Substitutions in a minibinder against a Streptomyces DUF2267 protein

A tryptophan, next in the chain to an arginine, marks the binding site on our target, a DUF2267 domain-containing protein from Streptomyces. The site combines helices with stretches of loop, and the binder is a 90-residue miniprotein. Every complex described here is a computed model, and every outcome is a prediction rather than a measurement.

The target sequence: MTATTTPGRPHAYDAAPREHSADFREFVSRVQADGLYRSAEYAGEVVRTVLEGLGAQVTGDERVELAGLLPREAAEAFVSRAPGLRPLSGFGFVQDLAARRGTGPGPARWDAGSVLRQVARVAGPDLTGRILAGLPEGYALLFGVAQLVRRNRVPVG

The starting binder: MRVTVNSEQFGRRERYVAEVDDDDPDDIEALVEMLALALMQFPDVTEEELEEIIEVIKRNKDDVVIDVDPDGSIWIVNADGRIISPIPRR

Co-folded model of the target and the binder:
Amino acid sequence: MTATTTPGRPHAYDAAPREHSADFREFVSRVQADGLYRSAEYAGEVVRTVLEGLGAQVTGDERVELAGLLPREAAEAFVSRAPGLRPLSGFGFVQDLAARRGTGPGPARWDAGSVLRQVARVAGPDLTGRILAGLPEGYALLFGVAQLVRRNRVPVG
Amino acid sequence: MRVTVNSEQFGRRERYVAEVDDDDPDDIEALVEMLALALMQFPDVTEEELEEIIEVIKRNKDDVVIDVDPDGSIWIVNADGRIISPIPRR
Repeated sequence: MTATTTPGRPHAYDAAPREHSADFREFVSRVQADGLYRSAEYAGEVVRTVLEGLGAQVTGDERVELAGLLPREAAEAFVSRAPGLRPLSGFGFVQDLAARRGTGPGPARWDAGSVLRQVARVAGPDLTGRILAGLPEGYALLFGVAQLVRRNRVPVG
Repeated sequence: MRVTVNSEQFGRRERYVAEVDDDDPDDIEALVEMLALALMQFPDVTEEELEEIIEVIKRNKDDVVIDVDPDGSIWIVNADGRIISPIPRR
């Protein structure tokens, strides 16, 4: 994944990092501003780490739809991990993020909010709602959804 | 009952609203997780304080608003605006 993403093609830039897309730079800029991060480079690291975690949780058609709406580099991070192997609650998601980032859970909770609020903006309310319907209820808070996503409480056998 | 959680930290405001049946243990478990996530950004908030908040909500049996100040102080307010339980930072 971190090597060239275009296997089998000749190109002159194999040894150098690719220039970031304008859409990705804008996404990172919004995360940087909202999360009060000291640099775009740091905010970019936060974006990639959070989206790698989200990509491990979101499955089905909603995964494909979100990948198509995210900026290229964000989508690459989002699809970089196999989905659904280890389902996590919203709380578990933040704890896992803290471990991967090497931080305490407070900063990880802040990081998740900073990125996922921008994911919700990019995805729009319909797709965000469908993503949240497939996840434990705590994720609604991480995406910055002000209303409770209601669930049918009838047991499913 | 409706539980509203408002918090602000470093100029970023968060608001969450939950409909909770306090007789349904699944609703209580979900509320516990939501509060834990909301309060996670405030390092001085303890697990004991979280448990106290849950018990106040269950005893109140009516709509509540939980306001978390930037310093981590917690104010539990009923629908009439009366403070039910202050949990101030020292």

At the start, the binder's first helix sets E33, A36, L37 and M40 against target F91. Binder F10, in a loop, and R12, on the second strand, lie against target W110, while binder E14 pairs with target R109. Each trial modifies the best design so far, which we call the parent sequence.

Q: In trial 1, is Q41→L expected to be affinity-enhancing or affinity-reducing?

A: Expected to be strongly enhancing, and it is carried forward. On the binder's first helix, the glutamine rests against target R109. Leucine keeps that contact and adds target W110, although binder M34 loses touch with target E137. A nonpolar side chain probably suits the surface formed by the tryptophan ring and the arginine's hydrocarbon stem better than an amide does.

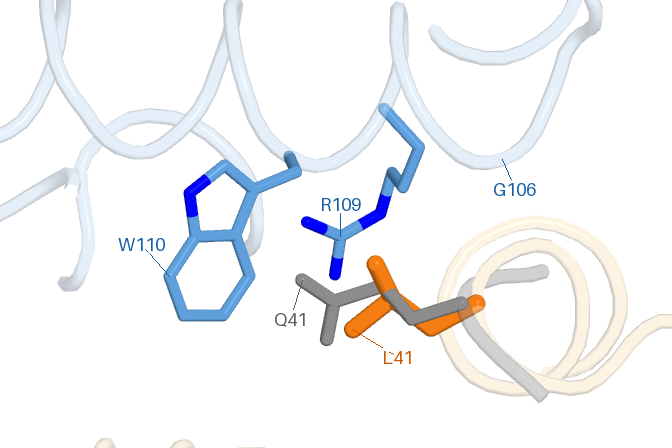
Q41→L is shown with target G106, R109 and W110, with the old side chain in gray, the new one in orange and target residues in blue. Throughout, dashed lines are the polar contacts of just the one model drawn; the text follows the consensus of the predictions, so the two can differ.

Q: In trial 2, does Q9→A/F10→R/Y16→H make this a weaker binder in the model?

A: No, it is predicted to be a stronger one, and it becomes the parent sequence. Before and after, binder position 9 only grazes target W110 and position 10 lies against it. On the second strand, histidine keeps the tyrosine's contact with target L141, gives up target A140 and gains a hydrogen bond to the backbone of target V145. Binder R12 also gains a hydrogen bond to the backbone of target D34 and packing against target S114. The new hydrogen bonds may explain the improvement, but no substitution can be credited alone.

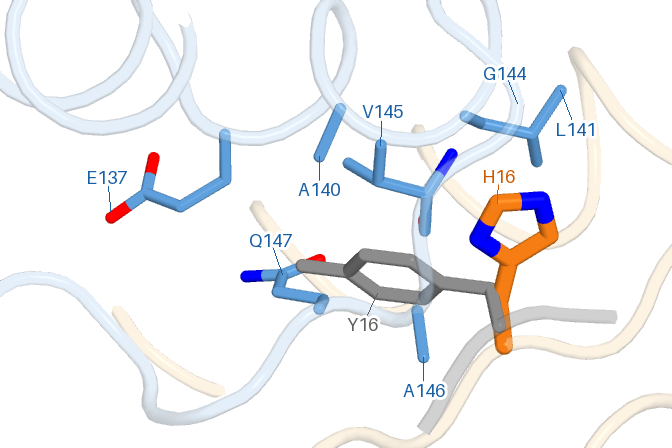
Y16→H is shown with target residues including A140, L141, G144 and V145.

Q: In trial 3, is V17→W/D26→L/A30→L/N78→D predicted to make the binder stickier?

A: Yes, stickier in the model, and all four substitutions join the parent sequence. Binder V17 only brushes target Q147, whereas tryptophan lies against target A146 and Q147, and its backbone hydrogen-bonds to those of target A146 and L148. On the first helix, L26 reaches target R150, and L30 meets target E137 and L148, where their predecessors make little or no contact. Binder H16 adds contacts with target G144 and L148, while binder D78 has no lasting partner. Together, the changes appear to secure the target's loop through strand-like pairing and added packing.

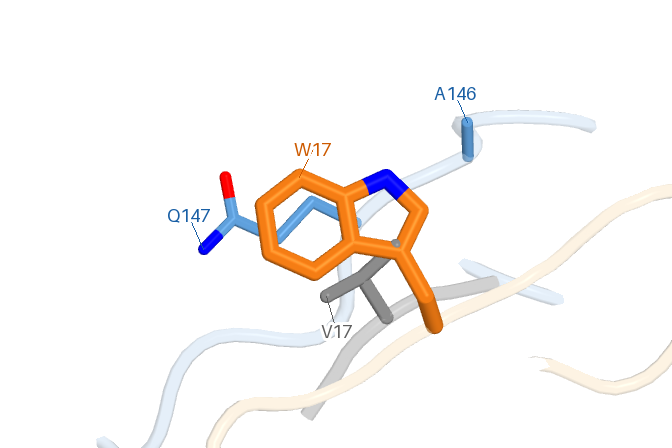
V17→W is shown with target A146 and Q147.

Q: In trial 4, is A18→G/E33→M/L37→V/L41→R expected to enhance or reduce affinity?

A: Expected to reduce it greatly, so the parent sequence stays. The variant cannot be placed reliably on the target, which leaves us reasoning from the old contacts. Binder E33 hydrogen-bonds to the backbone of target G90 and F91, binder L37 nestles among target G90, F91, G138 and L141, and binder L41 touches target R109 and W110. Methionine lacks the carboxylate, valine has less reach, and arginine brings positive charge toward R109. Glycine may also loosen the binder's strand. Any of these could contribute.

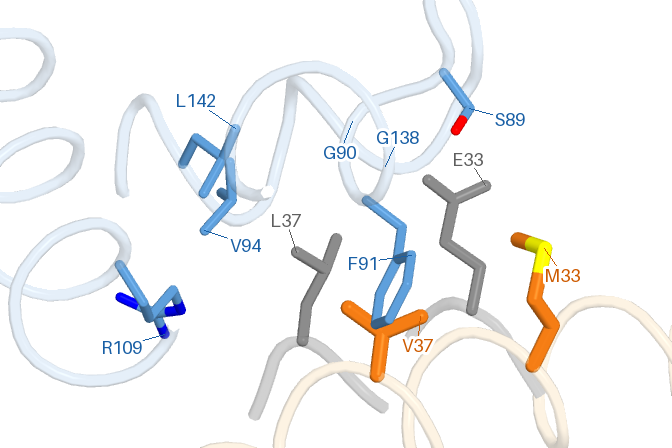
L37→V and E33→M are laid onto the parent's pose near target G90, F91, R109 and G138.

Q: In trial 5, does E33→L weaken predicted binding?

A: Yes, predicted binding is far weaker, and the substitution is dropped. No dependable bound arrangement emerges. Target G90 and F91 sit at the start of a helix, where exposed backbone NH groups typically welcome a carboxylate. Leucine could offer packing but cannot accept their hydrogen bonds, so we can infer that binder E33 serves as a polar anchor.

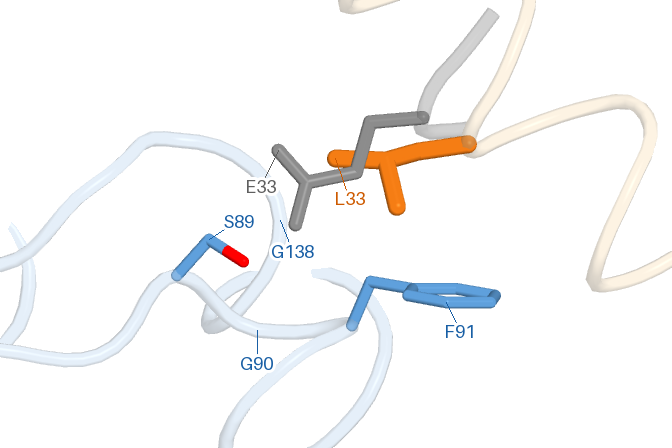
E33→L is laid onto the parent's pose beside target S89, G90, F91 and G138.

Q: In trial 6, should we expect D80→E to make the binder stickier?

A: No, it is predicted to be about equally sticky, and the parent sequence is kept. Neither acid holds a contact with the target from this binder loop, so the extra length presumably has nothing to act on.

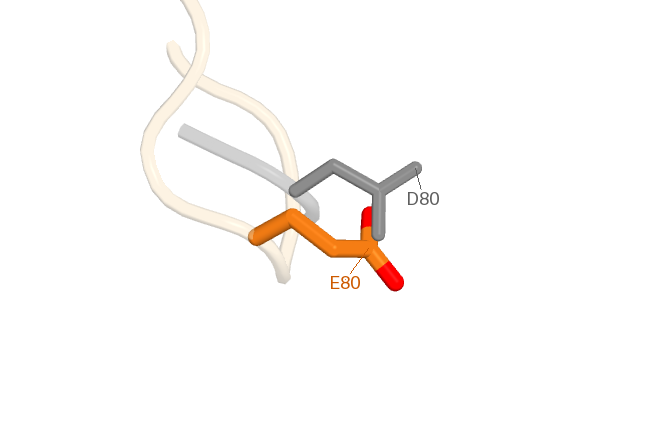
D80→E is shown, with no target residue close enough to draw.

Q: In trial 7, is H16→W/M34→I/M40→R expected to be affinity-enhancing or affinity-reducing?

A: Expected to be sharply reducing, and it is set aside. The new contacts are unknown because the variant's placement is uncertain. In the parent sequence, H16 fits against the target's loop, M34 touches target L148, and M40 lies among target F91, V94, P105 and R109. Tryptophan may crowd the loop, branched isoleucine may suit the helix less well, and arginine would put charge on a largely nonpolar patch beside another arginine. This trial cannot separate those possibilities.

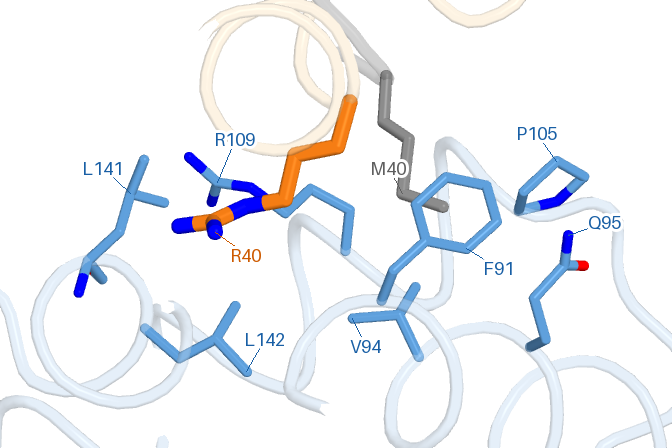
M40→R is laid onto the parent's pose near target F91, V94, P105 and R109.

Q: In trial 8, does E19→D/K58→R/K61→G give a weaker binder in the model?

A: No, predicted binding is essentially unchanged, and the parent sequence stands. None of the original residues holds on to the target. Afterward, binder D19 skims target Q147, and binder R58 and G61 still have no partner there. Binder H16 gains a hydrogen bond to the backbone of target A146, with no evident benefit.

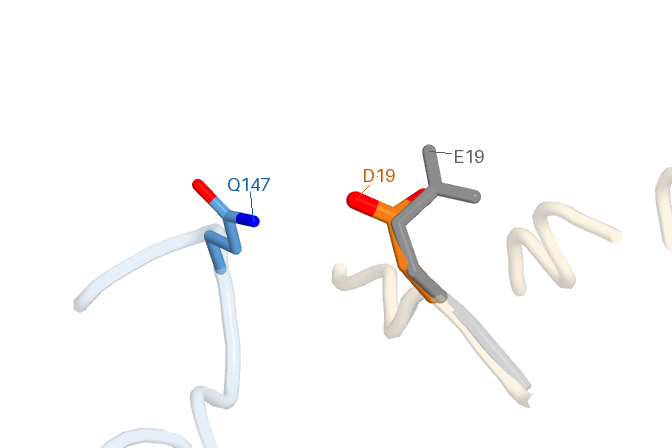
E19→D is shown with target Q147.

Q: In trial 9, is R10→Q/R12→M/E33→R predicted to make the binder stickier?

A: No, much less sticky by prediction, and it is discarded. The model finds no convincing fit. In the parent sequence, R10 leans on target L36 and W110, while R12 hydrogen-bonds to target S114 and the backbones of target D34 and W110. Methionine cannot reproduce that network. Reversing the charge at binder position 33 might be enough by itself, given trial 5, so the cost of losing the arginines remains unknown.

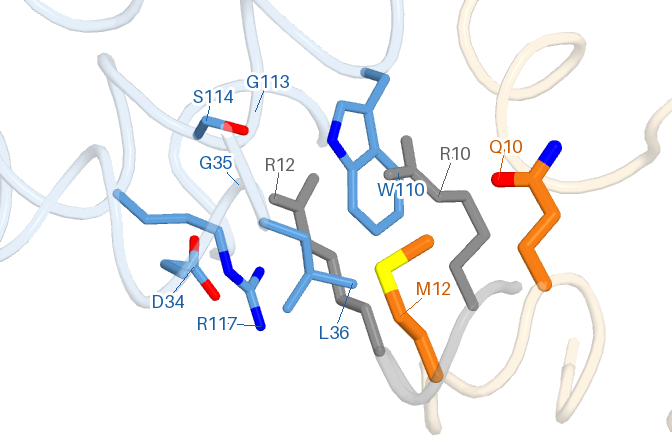
R12→M and R10→Q are laid onto the parent's pose near target D34, L36, W110 and S114.

Q: In trial 10, is E49→D expected to raise or lower affinity?

A: Expected to do neither, and it is not adopted. This position on the binder's second helix has no stable contact with the target in either form. Binder M40 slips away from target P105, apparently at little cost.

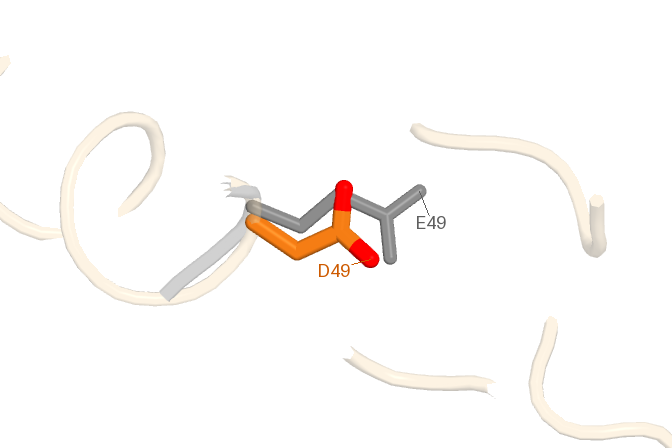
E49→D is shown, with no target residue within drawing range.

Q: In trial 11, does L37→F make for a weaker predicted binder?

A: Yes, far weaker in the model, so the parent sequence keeps leucine. Phenylalanine retains the leucine's contacts and also reaches target V94 and L142, and binder D24 gains a salt bridge to target R153. But binder E33 loses both its packing against target F91 and its hydrogen bond to that residue's backbone, and now sits near the like-charged target E137. The larger ring seems to dislodge the neighboring anchor, which the added contacts do not make up for.

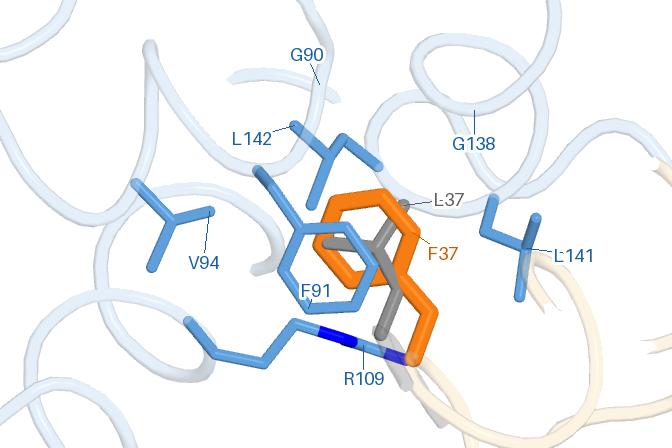
L37→F is shown with target residues including F91, V94, L141 and L142.

Q: In trial 12, should we expect E14→Y/W17→T/E33→N to make the binder stickier?

A: No, it is predicted to be far less sticky, and none of it is kept. With no trustworthy complex to inspect, consider what is removed. Tyrosine cannot form binder E14's salt bridge with target R109, and threonine offers less surface to target A146 and Q147. Asparagine, though polar, is neutral and shorter than glutamate, so it may fail to engage the backbone of target G90 and F91. How the loss divides among them is unclear.

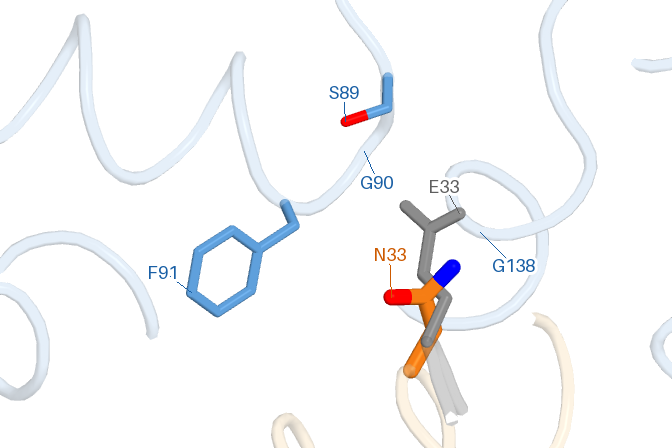
E33→N is laid onto the parent's pose beside target S89, G90, F91 and G138.

Q: In trial 13, is L30→K expected to be affinity-enhancing or affinity-reducing?

A: Expected to be strongly reducing, and leucine stays. Lysine forms a salt bridge with target E137 in place of the leucine's packing against target E137 and L148. The binder shifts: its H16 leaves target L148, and its W17 loses both contact with target A146 and backbone pairing with L148. The leucine probably helps seat the target's loop against the binder's strand, a job the charge pair does not appear to do.

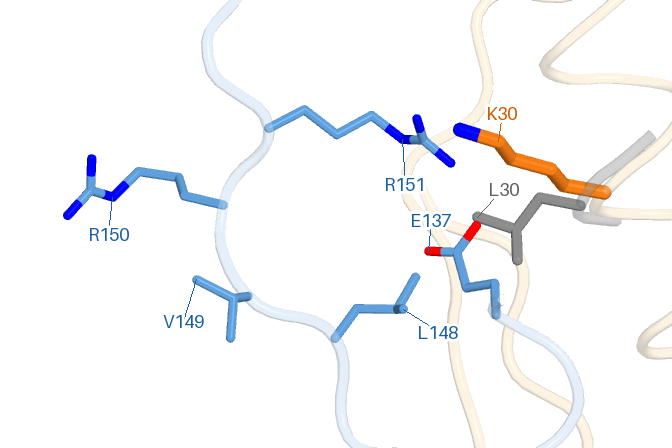
L30→K is shown with target residues including E137, L148 and R150.

Q: In trial 14, does E19→D on its own weaken predicted binding?

A: No, predicted binding is about the same, and the parent sequence remains. The glutamate has no persistent partner, and aspartate merely grazes target Q147 and R153. As trial 8 suggests, this strand position seems peripheral.

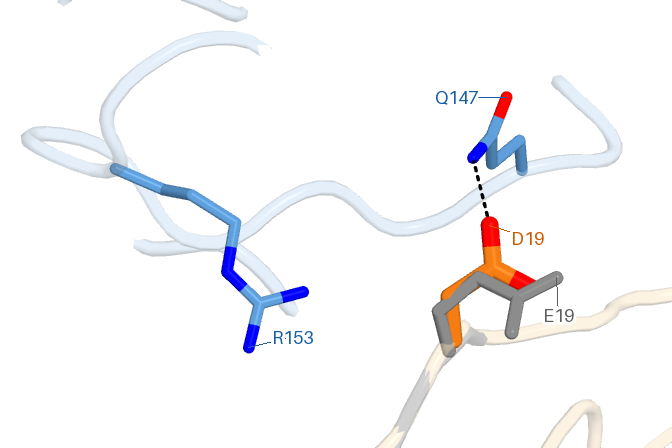
E19→D is shown with target Q147 and R153.

Q: In trial 15, is V20→I predicted to make the binder stickier?

A: No, about equally sticky in the model, so valine is retained. Both are branched, nonpolar residues well suited to a strand, and neither engages the target.

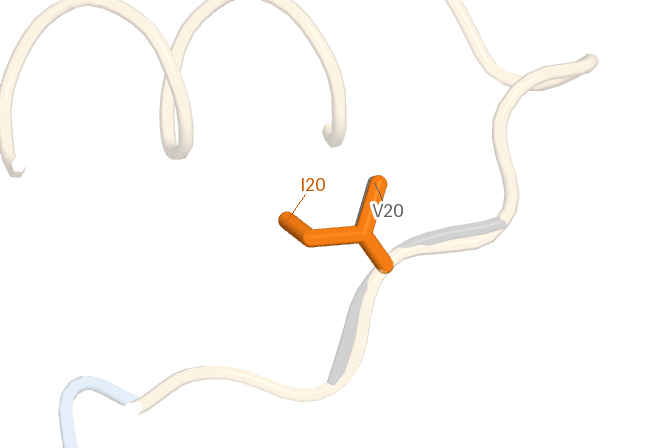
V20→I is shown, with no target residue near enough to appear.

Q: In trial 16, is R12→I/D24→Q/D27→Y/M34→Y expected to enhance or reduce affinity?

A: Expected to reduce it by a wide margin, and the parent sequence is unchanged. The variant has no well-defined position on the target. Isoleucine lacks the hydrogen-bonding groups that binder R12 uses around target W110. Binder D24 and D27 each form a salt bridge with target R150, which their neutral replacements cannot do, and tyrosine puts a rigid ring where binder M34 meets target L148. Several losses may be adding up.

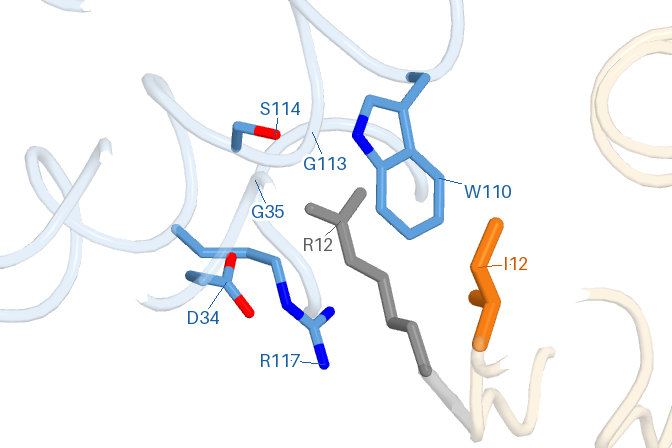
R12→I is laid onto the parent's pose near target D34, W110, S114 and R117.

Q: In trial 17, does E14→I/L26→K/E33→M/L37→W make this a weaker binder in the model?

A: Yes, it is predicted to be much weaker, and it is not carried forward. Its modeled placement is too doubtful to read contacts from. The substitutions remove the carboxylates that engage target R109 and the backbone of target G90 and F91, and put a positive charge where binder L26 touches target R150. Tryptophan is also bulkier than the phenylalanine of trial 11. Each is a plausible cause, but none is isolated here.

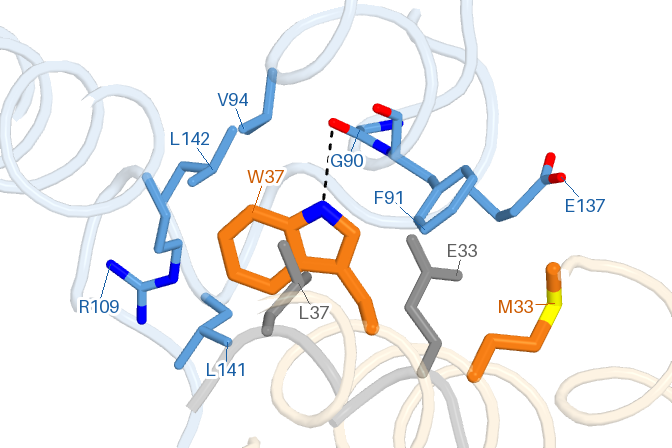
L37→W and E33→M are shown with target residues including G90, F91, V94 and L141.

The best design overall comes from trial 3 and carries Q9→A/F10→R/Y16→H/V17→W/D26→L/A30→L/Q41→L/N78→D. It is predicted to bind far better than the starting binder.

Its sequence: MRVTVNSEARGRRERHWAEVDDDDPLDIELLVEMLALALMLFPDVTEEELEEIIEVIKRNKDDVVIDVDPDGSIWIVDADGRIISPIPRR

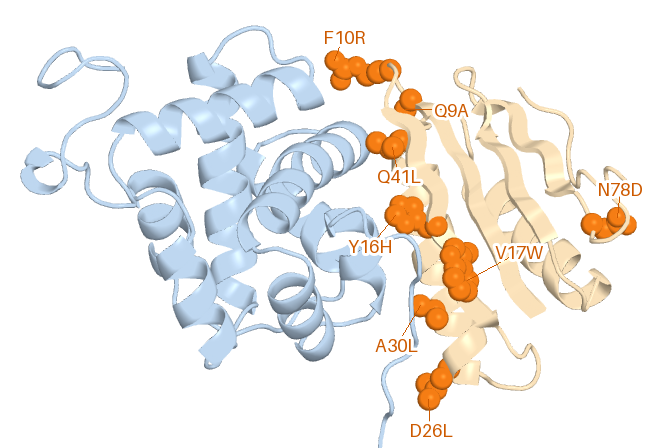
The whole final complex is shown with the target in pale blue, the binder in pale orange and the side chains that differ from the start as orange spheres.

For this target, the clearest lessons come from single substitutions on the binder's first helix. The predictions favor glutamate at 33, facing the backbone of target G90 and F91; every variant that replaces it fares far worse. Around it they favor leucines: at 30 against target E137 and L148, at 37 between target F91 and L141, and at 41 against target R109 and W110.

Other preferences are less certain, because those positions change only in groups. The favored design meets the target's loop from G144 to L148 with binder H16 and W17, the W110 region with binder R10 and R12, and target R109 with binder E14. It covers target F91 and V94 with the nonpolar binder M40, and surrounds target R150 with binder D24, L26 and D27.

The predictions argue against losing the carboxylate at binder position 33, enlarging 37 to an aromatic ring, or trading the packing at 30 for a salt bridge. Conservative substitutions at 19, 20, 49 and 80 offer no predicted gain. Above all, the predictions favor a binder that hydrogen-bonds to the target's exposed backbone and supports those bonds with nonpolar side chains of fitting size.